Side-chain swaps in a minibinder against BolA

The target was the bacterial DNA-binding transcriptional regulator BolA.

Target sequence: MSVGGAMSRRIESKVFDGFHPVHLEVNNESYMHNVPAGAESHFRLLIVSEQFEGKSAVQRHQAVYAILADEVKNDIHALGLQTLTPSEWQADQERNESPECLGDGKAET

Starting binder sequence: SKMEEYAREQAEAMGEAIKEYGLSPEMIYDIVEDVKKEVPDFDEFKKTFLEVLGKILKEAENQ

A model of the two together, with the target as the first chain:
């Protein structure tokens, strides 16, 4: 039986409508806390959107809280956010996954 | 210093978010972890940030 989903889908829909992200992950982390099975009280989001350009970390969090104000105030206990621009997200991936210089690579040869 | 000015601005924004949305300690911690990635000297940032944020939150209690 699928557990949790209604709040996750609600959050996902509102974030898509608010930020038009190029990538979005919505993770229910309630199971990490002493809560009933199926609880939807703790979430972690990865939001990759051009709308974060030029905003500080605090400003990016504020923008998300504004979109999810009802949920933050009334429904969920914690909301962990990772807010990236597409450029930041691409840079993080390339930095961590760039072994392509095998023949002319880094220091070992 | 420029770091102090930045820390003040971030503390004010954080204080407004806490007052408006009722952020849990876990949510506040998560924001601070992201700030660590943005600033070159988090220890310097933290001193001013916590001082200003503490004053804002204390004033809100006294409304």
């Amino acid at each position: 039986m699928s557990v949790g989903g209604a709040m996750s889908r609600r959050i996902e829909s509102k974030v898509f409508d608010g930020f038009h992200p190029v990538h979005l992950e919505v993770n229910n982390e309630s199971y990490m806390h002493n809560v009933p099975a199926g609880a939807e009280s703790h979430f972690r989001l990865l939001i990759v959107s051009e709308q974060f350009e030029g905003k500080s970390a605090v400003q990016r969090h504020q923008a998300v809280y504004a979109i999810l104000a009802d949920e933050v105030k009334n429904d969920i206990h914690a909301l962990g956010l990772q807010t990236l621009t597409p450029s930041e997200w691409q840079a993080d991936q390339e930095r961590n996954e760039s072994p392509e210089c095998l023949g002319d690579g880094k220091a070992e040869t | 210093s420029k770091m102090e000015e930045y820390a003040r601005e971030q503390a004010e924004a954080m204080g407004e978010a806490i007052k408006e949305y009722g952020l849990s300690p876990e949510m506040i911690y998560d924001i601070v972890e992201d700030v660590k990635k943005e600033v070159p000297d988090f220890d310097e940032f933290k001193k001013t940030f916590l001082e200003v944020l503490g004053k804002i939150l204390k004033e809100a209690e006294n409304q």

All structures here were computed, and every verdict on binding came from those models rather than from measurement.

1. The first round considered the binder swaps Tyr21→His and Asp34→Glu, which together greatly worsened predicted binding. In the starting design, Tyr21 on the first helix had rested against target Tyr65, Ala66, Ala69 and Lys73, while Asp34 on the second helix had hydrogen-bonded to target His61. The variant could not be placed reliably on BolA. A smaller, more polar histidine may have covered that largely nonpolar patch poorly, although the longer acid could also have been responsible. The starting design remained the incumbent.

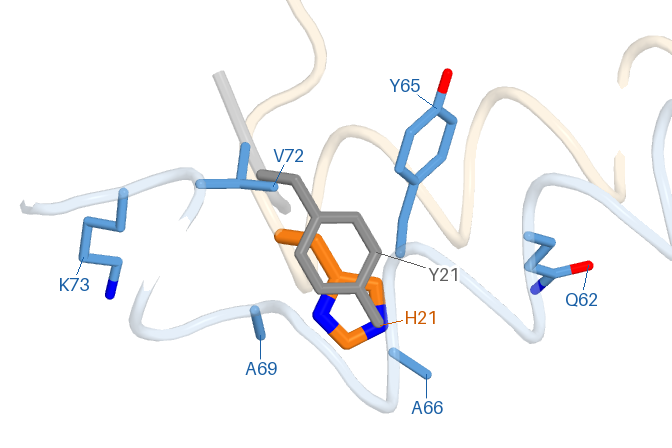
Binder Tyr21→His with target Gln62, Tyr65, Ala66, Ala69, Val72 and Lys73, showing the old side chain in gray, the new in orange and target residues in blue. Throughout, dashed lines are the polar contacts of just the one model drawn; some don't hold up in repeat predictions, and the text doesn't count them.

2. For Ala13→Val with Asp34→Lys, the computed call was better binding. On the binder's first helix, Ala13 had offered a backbone hydrogen bond to target Gln62, whereas valine packed against target Val58 and Gln62. Lys34 traded the aspartate's hydrogen bond to target His61 for packing against that residue, and bonded to the backbone of target Leu81. Binder Met27 also gained contact with target Ile76 and His77. Extra nonpolar surface and longer reach may both have helped, and the pair was carried forward.

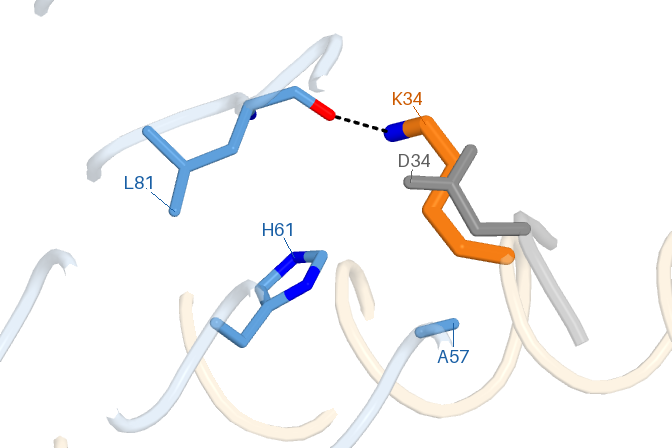
Binder Asp34→Lys with target Ala57, His61 and Leu81.

3. Predicted binding by the Gln10→Phe, Ile31→Asn variant trailed far behind the incumbent's. Binder Gln10 had hydrogen-bonded to target Ser56 and touched Val58, and binder Ile31 had nestled against target Val58, His61 and Tyr65. No dependable complex emerged. Phenylalanine could not supply the side-chain hydrogen bond, and asparagine put a polar amide at a packing site, so either was a plausible cause.

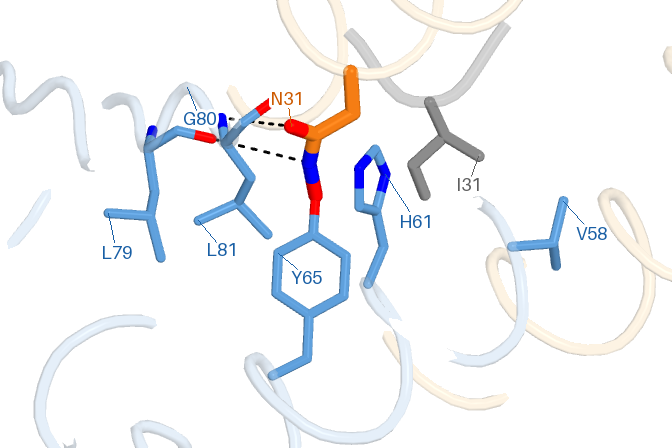
Binder Ile31→Asn with target Val58, His61, Tyr65, Leu79, Gly80 and Leu81.

4. Versus the incumbent, the Tyr6→Thr, Tyr21→Met variant was predicted to be much the weaker binder. Binder Tyr6 had only grazed target Ser56, whereas binder Tyr21 had covered target Tyr65, Ala66 and Ala69. That made losing the ring at position 21 the likelier cause, but the variant's placement was too uncertain to check this.

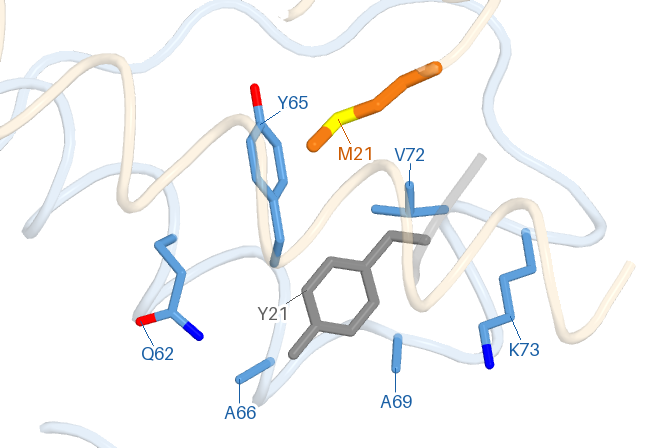
Binder Tyr21→Met, overlaid on the earlier pose, with target Gln62, Tyr65, Ala66, Ala69, Val72 and Lys73.

5. The variant with Val13→Ala, Tyr21→Phe, Glu26→Asn and Ile31→Leu was modelled as binding far less tightly than the incumbent. It had no settled position on the target. The swaps trimmed the valine that had met target Val58 and Gln62, removed the tyrosine hydroxyl and reshaped the side chain facing target His61. They also replaced a glutamate that had hydrogen-bonded to target His77 and touched Ala78. Several modest losses may have added up.

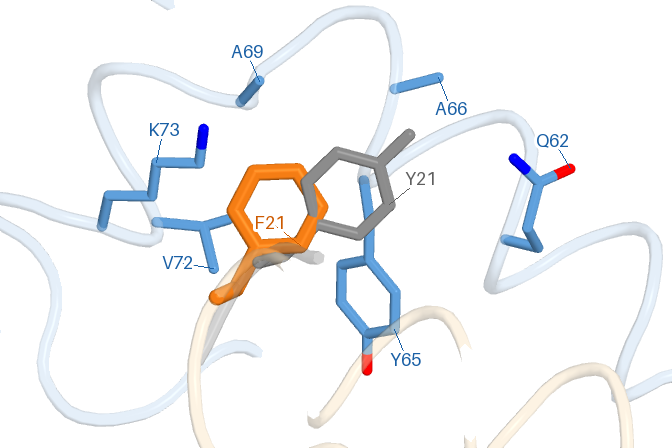
Binder Tyr21→Phe, overlaid on the earlier pose, with target Gln62, Tyr65, Ala66, Ala69, Val72 and Lys73.

6. This round considered Ala17→Glu, Tyr21→Asn, Glu26→Phe and Glu38→Arg, which sharply lowered expected binding. Binder Glu38 had sat against target Ser56 and Ala57 and bonded to the Ala57 backbone at the start of a helix, where an acid generally fits better than arginine. The binder's Tyr21 ring and the Glu26 group that bonded to target His77 went too, and a charge arrived near target Gln62. Without a credible complex, these effects could not be separated.

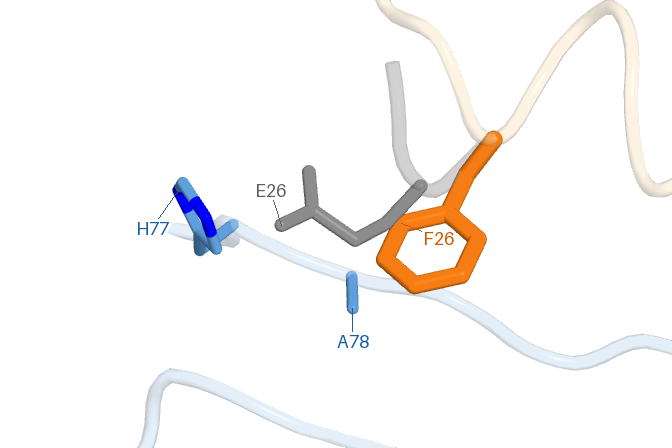
Binder Glu26→Phe, overlaid on the earlier pose, with target His77 and Ala78.

7. For Gln10→Met, Tyr21→Phe, Asp30→Val and Val35→Arg, the computed call was far worse binding. Binder Asp30 had lain against target Gly80 and hydrogen-bonded to target His61 and the Leu81 backbone, bridging a helix and a strand. Valine could not make those bonds, methionine was a poor partner for target Ser56, and arginine added bulk near target Ala57 and Val58. The binding mode was unresolved, so each remained only a suspect.

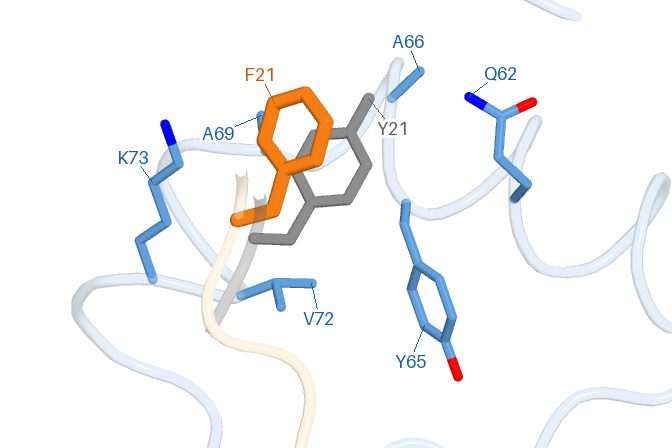
Binder Tyr21→Phe, overlaid on the earlier pose, with target Gln62, Tyr65, Ala66, Ala69, Val72 and Lys73.

8. Modelled binding by the Ser24→Ala, Asp30→Ser variant fell far short of the incumbent's. Ser24, in the loop between the binder's first two helices, had hydrogen-bonded to the backbone of target His77. Alanine lacked that hydroxyl, and serine at binder position 30 was probably too short to span target His61 and Leu81. The variant did not dock convincingly.

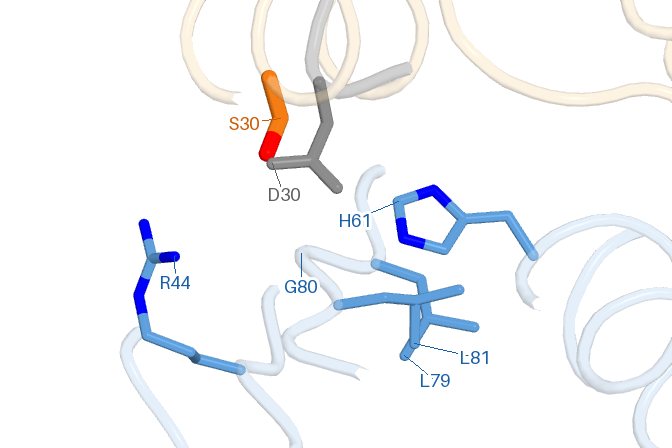
Binder Asp30→Ser with target Arg44, His61, Leu79, Gly80 and Leu81.

9. Against the incumbent, the Asp30→Lys, Glu38→Asn variant was expected to bind much more weakly. Both acids had hydrogen-bonded to the target backbone, at Leu81 and Ala57 respectively. Lysine reversed one charge and could not accept such a bond, while asparagine was shorter than glutamate and neutral. Disturbing both anchors may explain why no trustworthy arrangement was found.

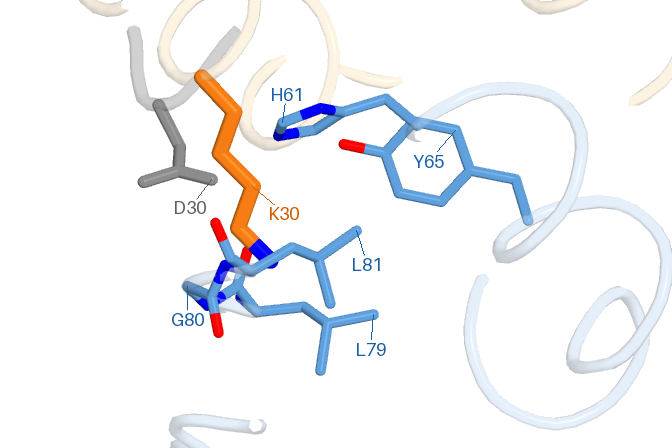
Binder Asp30→Lys, overlaid on the earlier pose, with target His61, Tyr65, Leu79, Gly80 and Leu81.

10. The variant carrying Tyr6→Leu, Glu20→Leu, Tyr21→Phe and Met27→Arg was predicted to hold BolA far less tightly than the incumbent did. Binder Met27 had occupied a mostly hydrophobic pocket formed by target Tyr65, Val72, Ile76, His77, Ala78 and Leu79, while binder Tyr6 and Glu20 had been peripheral. Burying a charge in that pocket was a likely penalty, though the new contacts could not be read reliably.

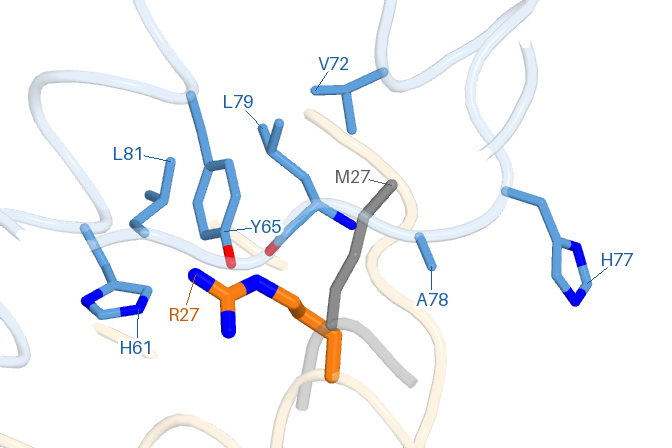
Binder Met27→Arg, overlaid on the earlier pose, with target His61, Tyr65, Val72, His77, Ala78, Leu79 and Leu81.

11. Next considered were Met3→Ala, Val13→Ala, Tyr21→Phe and Met27→Tyr, which greatly reduced computed binding. Binder Met3 had made no lasting contact, but binder Val13 had packed against target Val58 and Gln62. Tyrosine at position 27 may have brought a hydroxyl into the pocket without a partner. With no well-defined complex, that could not be distinguished from the cost of the other swaps.

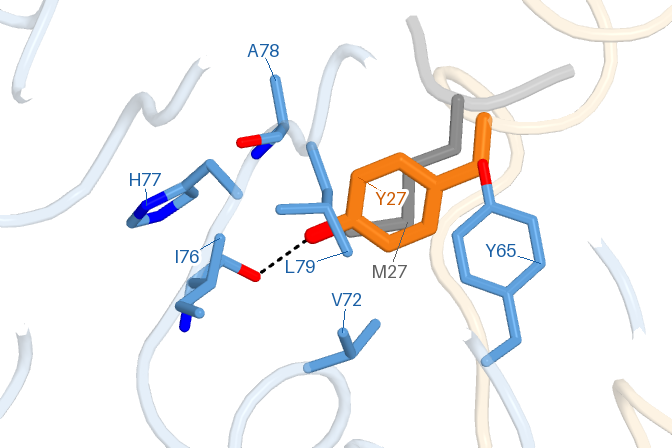
Binder Met27→Tyr with target Tyr65, Val72, Ile76, His77, Ala78 and Leu79.

12. For Asp30→Val with Lys34→Leu, the predicted call was much worse binding. These binder residues, a helical turn apart, had each engaged target His61 and hydrogen-bonded to the target's Leu81 backbone. The variant found no clear seat. Nonpolar replacements would have left that stretch of backbone without its partners, suggesting that this part of the site needed polar groups.

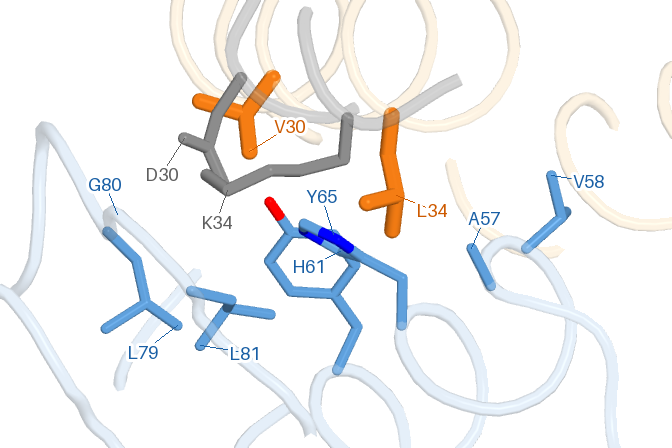
Binder Asp30→Val and Lys34→Leu with target Ala57, Val58, His61, Tyr65, Leu79, Gly80 and Leu81.

13. Expected binding by the Gln10→Ile, Asp30→Asn variant lagged far behind the incumbent's. Isoleucine could not keep the glutamine's hydrogen bond to target Ser56. Asparagine preserved the aspartate's size but removed its charge and turned an acceptor into a donor beside target His61 and Leu81. The carboxylate itself may therefore have mattered, although the paired swap and an uncertain placement left this unproven.

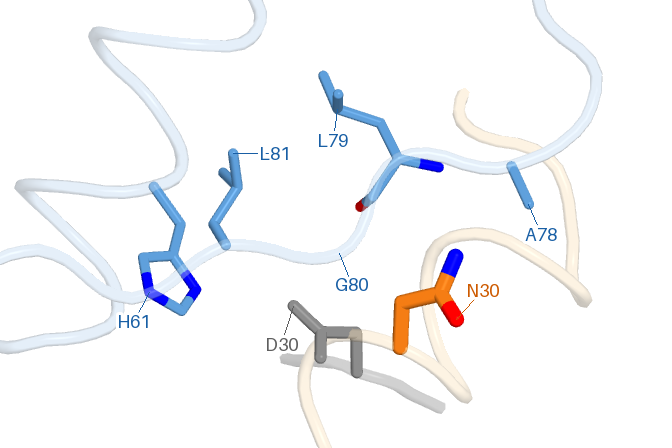
Binder Asp30→Asn with target His61, Ala78, Leu79, Gly80 and Leu81.

14. Versus the incumbent, the Ala17→Leu, Met27→Phe variant was predicted to be the stronger binder. Binder Ala17 had scarcely reached target Gln62, whereas leucine packed against both Gln62 and Tyr65. Binder Phe27 met the same pocket residues as methionine, perhaps filling the space better with its rigid, nonpolar ring. Binder Tyr21 left target Ala66, gaining contact with target Val72 and Lys73 and a hydrogen bond to the Tyr65 backbone, while binder Ser24 lost its bond to target His77. Neither swap could be credited alone, and both were carried forward.

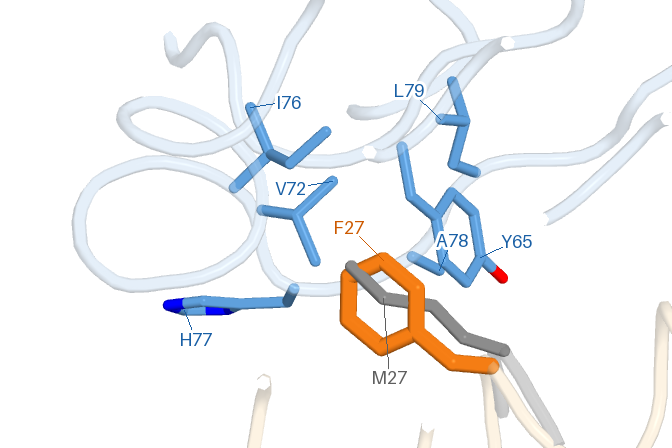
Binder Met27→Phe with target Tyr65, Val72, Ile76, His77, Ala78 and Leu79.

15. The Tyr6→Phe, Phe27→Asn variant was computed to bind far less tightly than the new incumbent. Binder Asn27 only brushed target Tyr65 and Leu79, giving up most of the pocket. Binder Glu26 lost contact with target Ala78, and binder Asp30 lost its bond to target His61 and its packing on Gly80. Binder Phe6 did settle against target Ser56, and binder Glu20 formed a salt bridge with target Lys73, but these gains at the rim apparently could not offset the central losses.

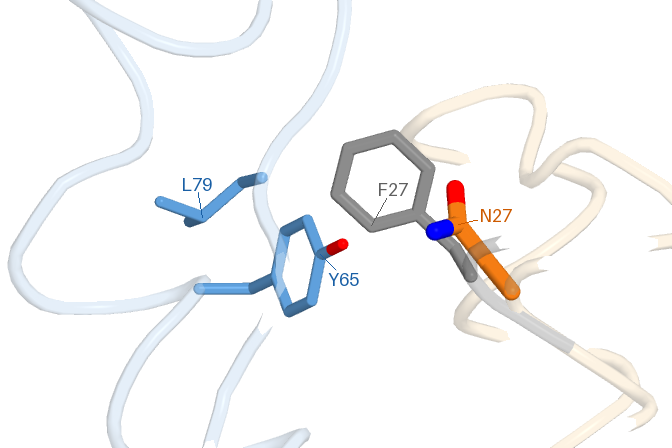
Binder Phe27→Asn, with the old binder overlaid on the new pose, beside target Tyr65 and Leu79.

16. This round considered Tyr21→Phe and Ile31→Thr, which severely worsened predicted binding. The binder adopted a different pose. Its Phe21 touched target Tyr65 and Ala66, without the tyrosine's hydrogen bond or its contacts with target Ala69, Val72 and Lys73. Its Thr31 bonded to the backbone of target Leu79 instead of packing against target Val58, His61 and Tyr65. The tyrosine hydroxyl, the isoleucine's bulk or both had probably helped hold the earlier orientation.

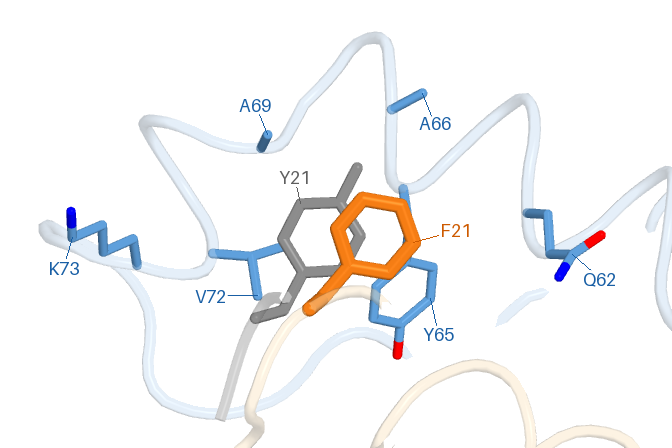
Binder Tyr21→Phe with target Gln62, Tyr65, Ala66, Ala69, Val72 and Lys73.

17. For Met14→Phe, Ile31→Trp, Val35→Ile and Glu38→Asn, the modelled call was far worse binding. Binder Met14 and Val35 had lightly touched target Val58, and binder Ile31 had packed against it. Enlarging all three may have overcrowded that area, while asparagine may not have reached the backbone of target Ala57. No reliable structure was available to confirm either idea.

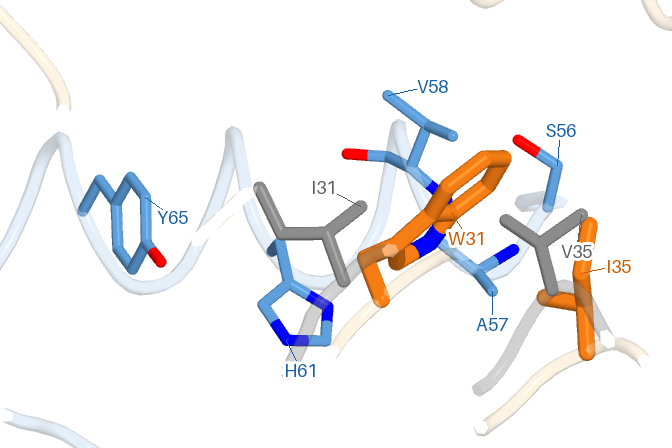
Binder Ile31→Trp and Val35→Ile, overlaid on the earlier pose, with target Ser56, Ala57, Val58, His61 and Tyr65.

18. Predicted binding by the variant with Lys19→Val, Glu26→Ala, Val32→Ile and Ile56→Val surpassed the incumbent's. Binder Glu26 had packed against target Ala78, and alanine merely skimmed target His77 and Ala78. The other three positions had no consistent target contact before or after, so the contacts did not explain the gain. An effect on the binder's own fold was possible. All four swaps were kept.

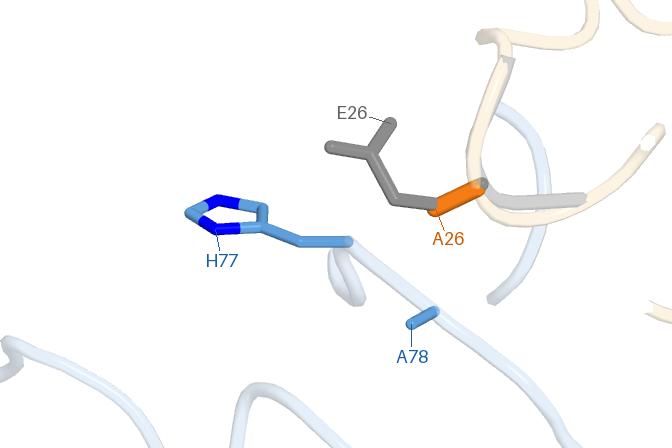
Binder Glu26→Ala with target His77 and Ala78.

The round 18 design was the best overall, with a confidently modelled interface and far better predicted binding than the start. It combined Ala13→Val and Asp34→Lys from round 2, Ala17→Leu and Met27→Phe from round 14, and the four swaps of round 18.

Final binder sequence: SKMEEYAREQAEVMGELIVEYGLSPAFIYDIIEKVKKEVPDFDEFKKTFLEVLGKVLKEAENQ

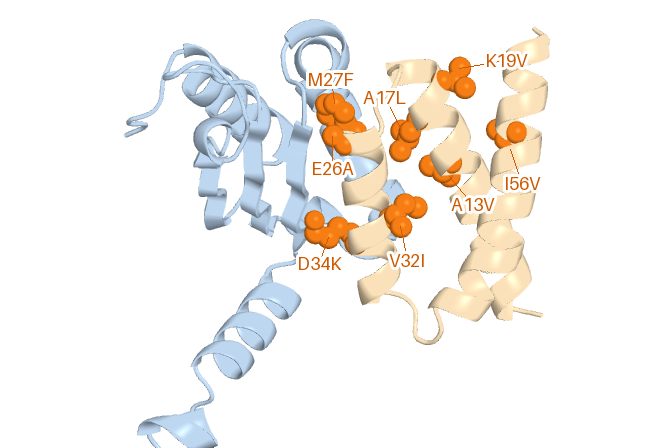
The final complex, with BolA in pale blue, the binder in pale orange and side chains that differ from the start as orange spheres.

The predictions favored a hydrophobic center built around target Tyr65. On the binder, this meant phenylalanine at 27 in the pocket lined by target Val72, Ile76 and Leu79, and isoleucine at 31 against target Val58 and His61. Medium-sized aliphatic residues at binder positions 13, 17 and 23 extended the packing, and tyrosine at 21 supplied both a ring and a hydrogen bond, which in the final model went to the backbone of target Ala66.

Beside that center, the models favored polar anchors: binder Asp30 and Lys34 facing target His61 and the Leu81 backbone, binder Glu38 at the backbone of target Ala57, and binder Gln10 at target Ser56. They disfavored variants with a charged or polar group at binder position 27, and every tested variant that replaced binder Gln10, Tyr21, Asp30, Ile31 or Glu38, even conservatively. Because swaps always came in groups, these preferences were inferred from recurring patterns rather than established residue by residue.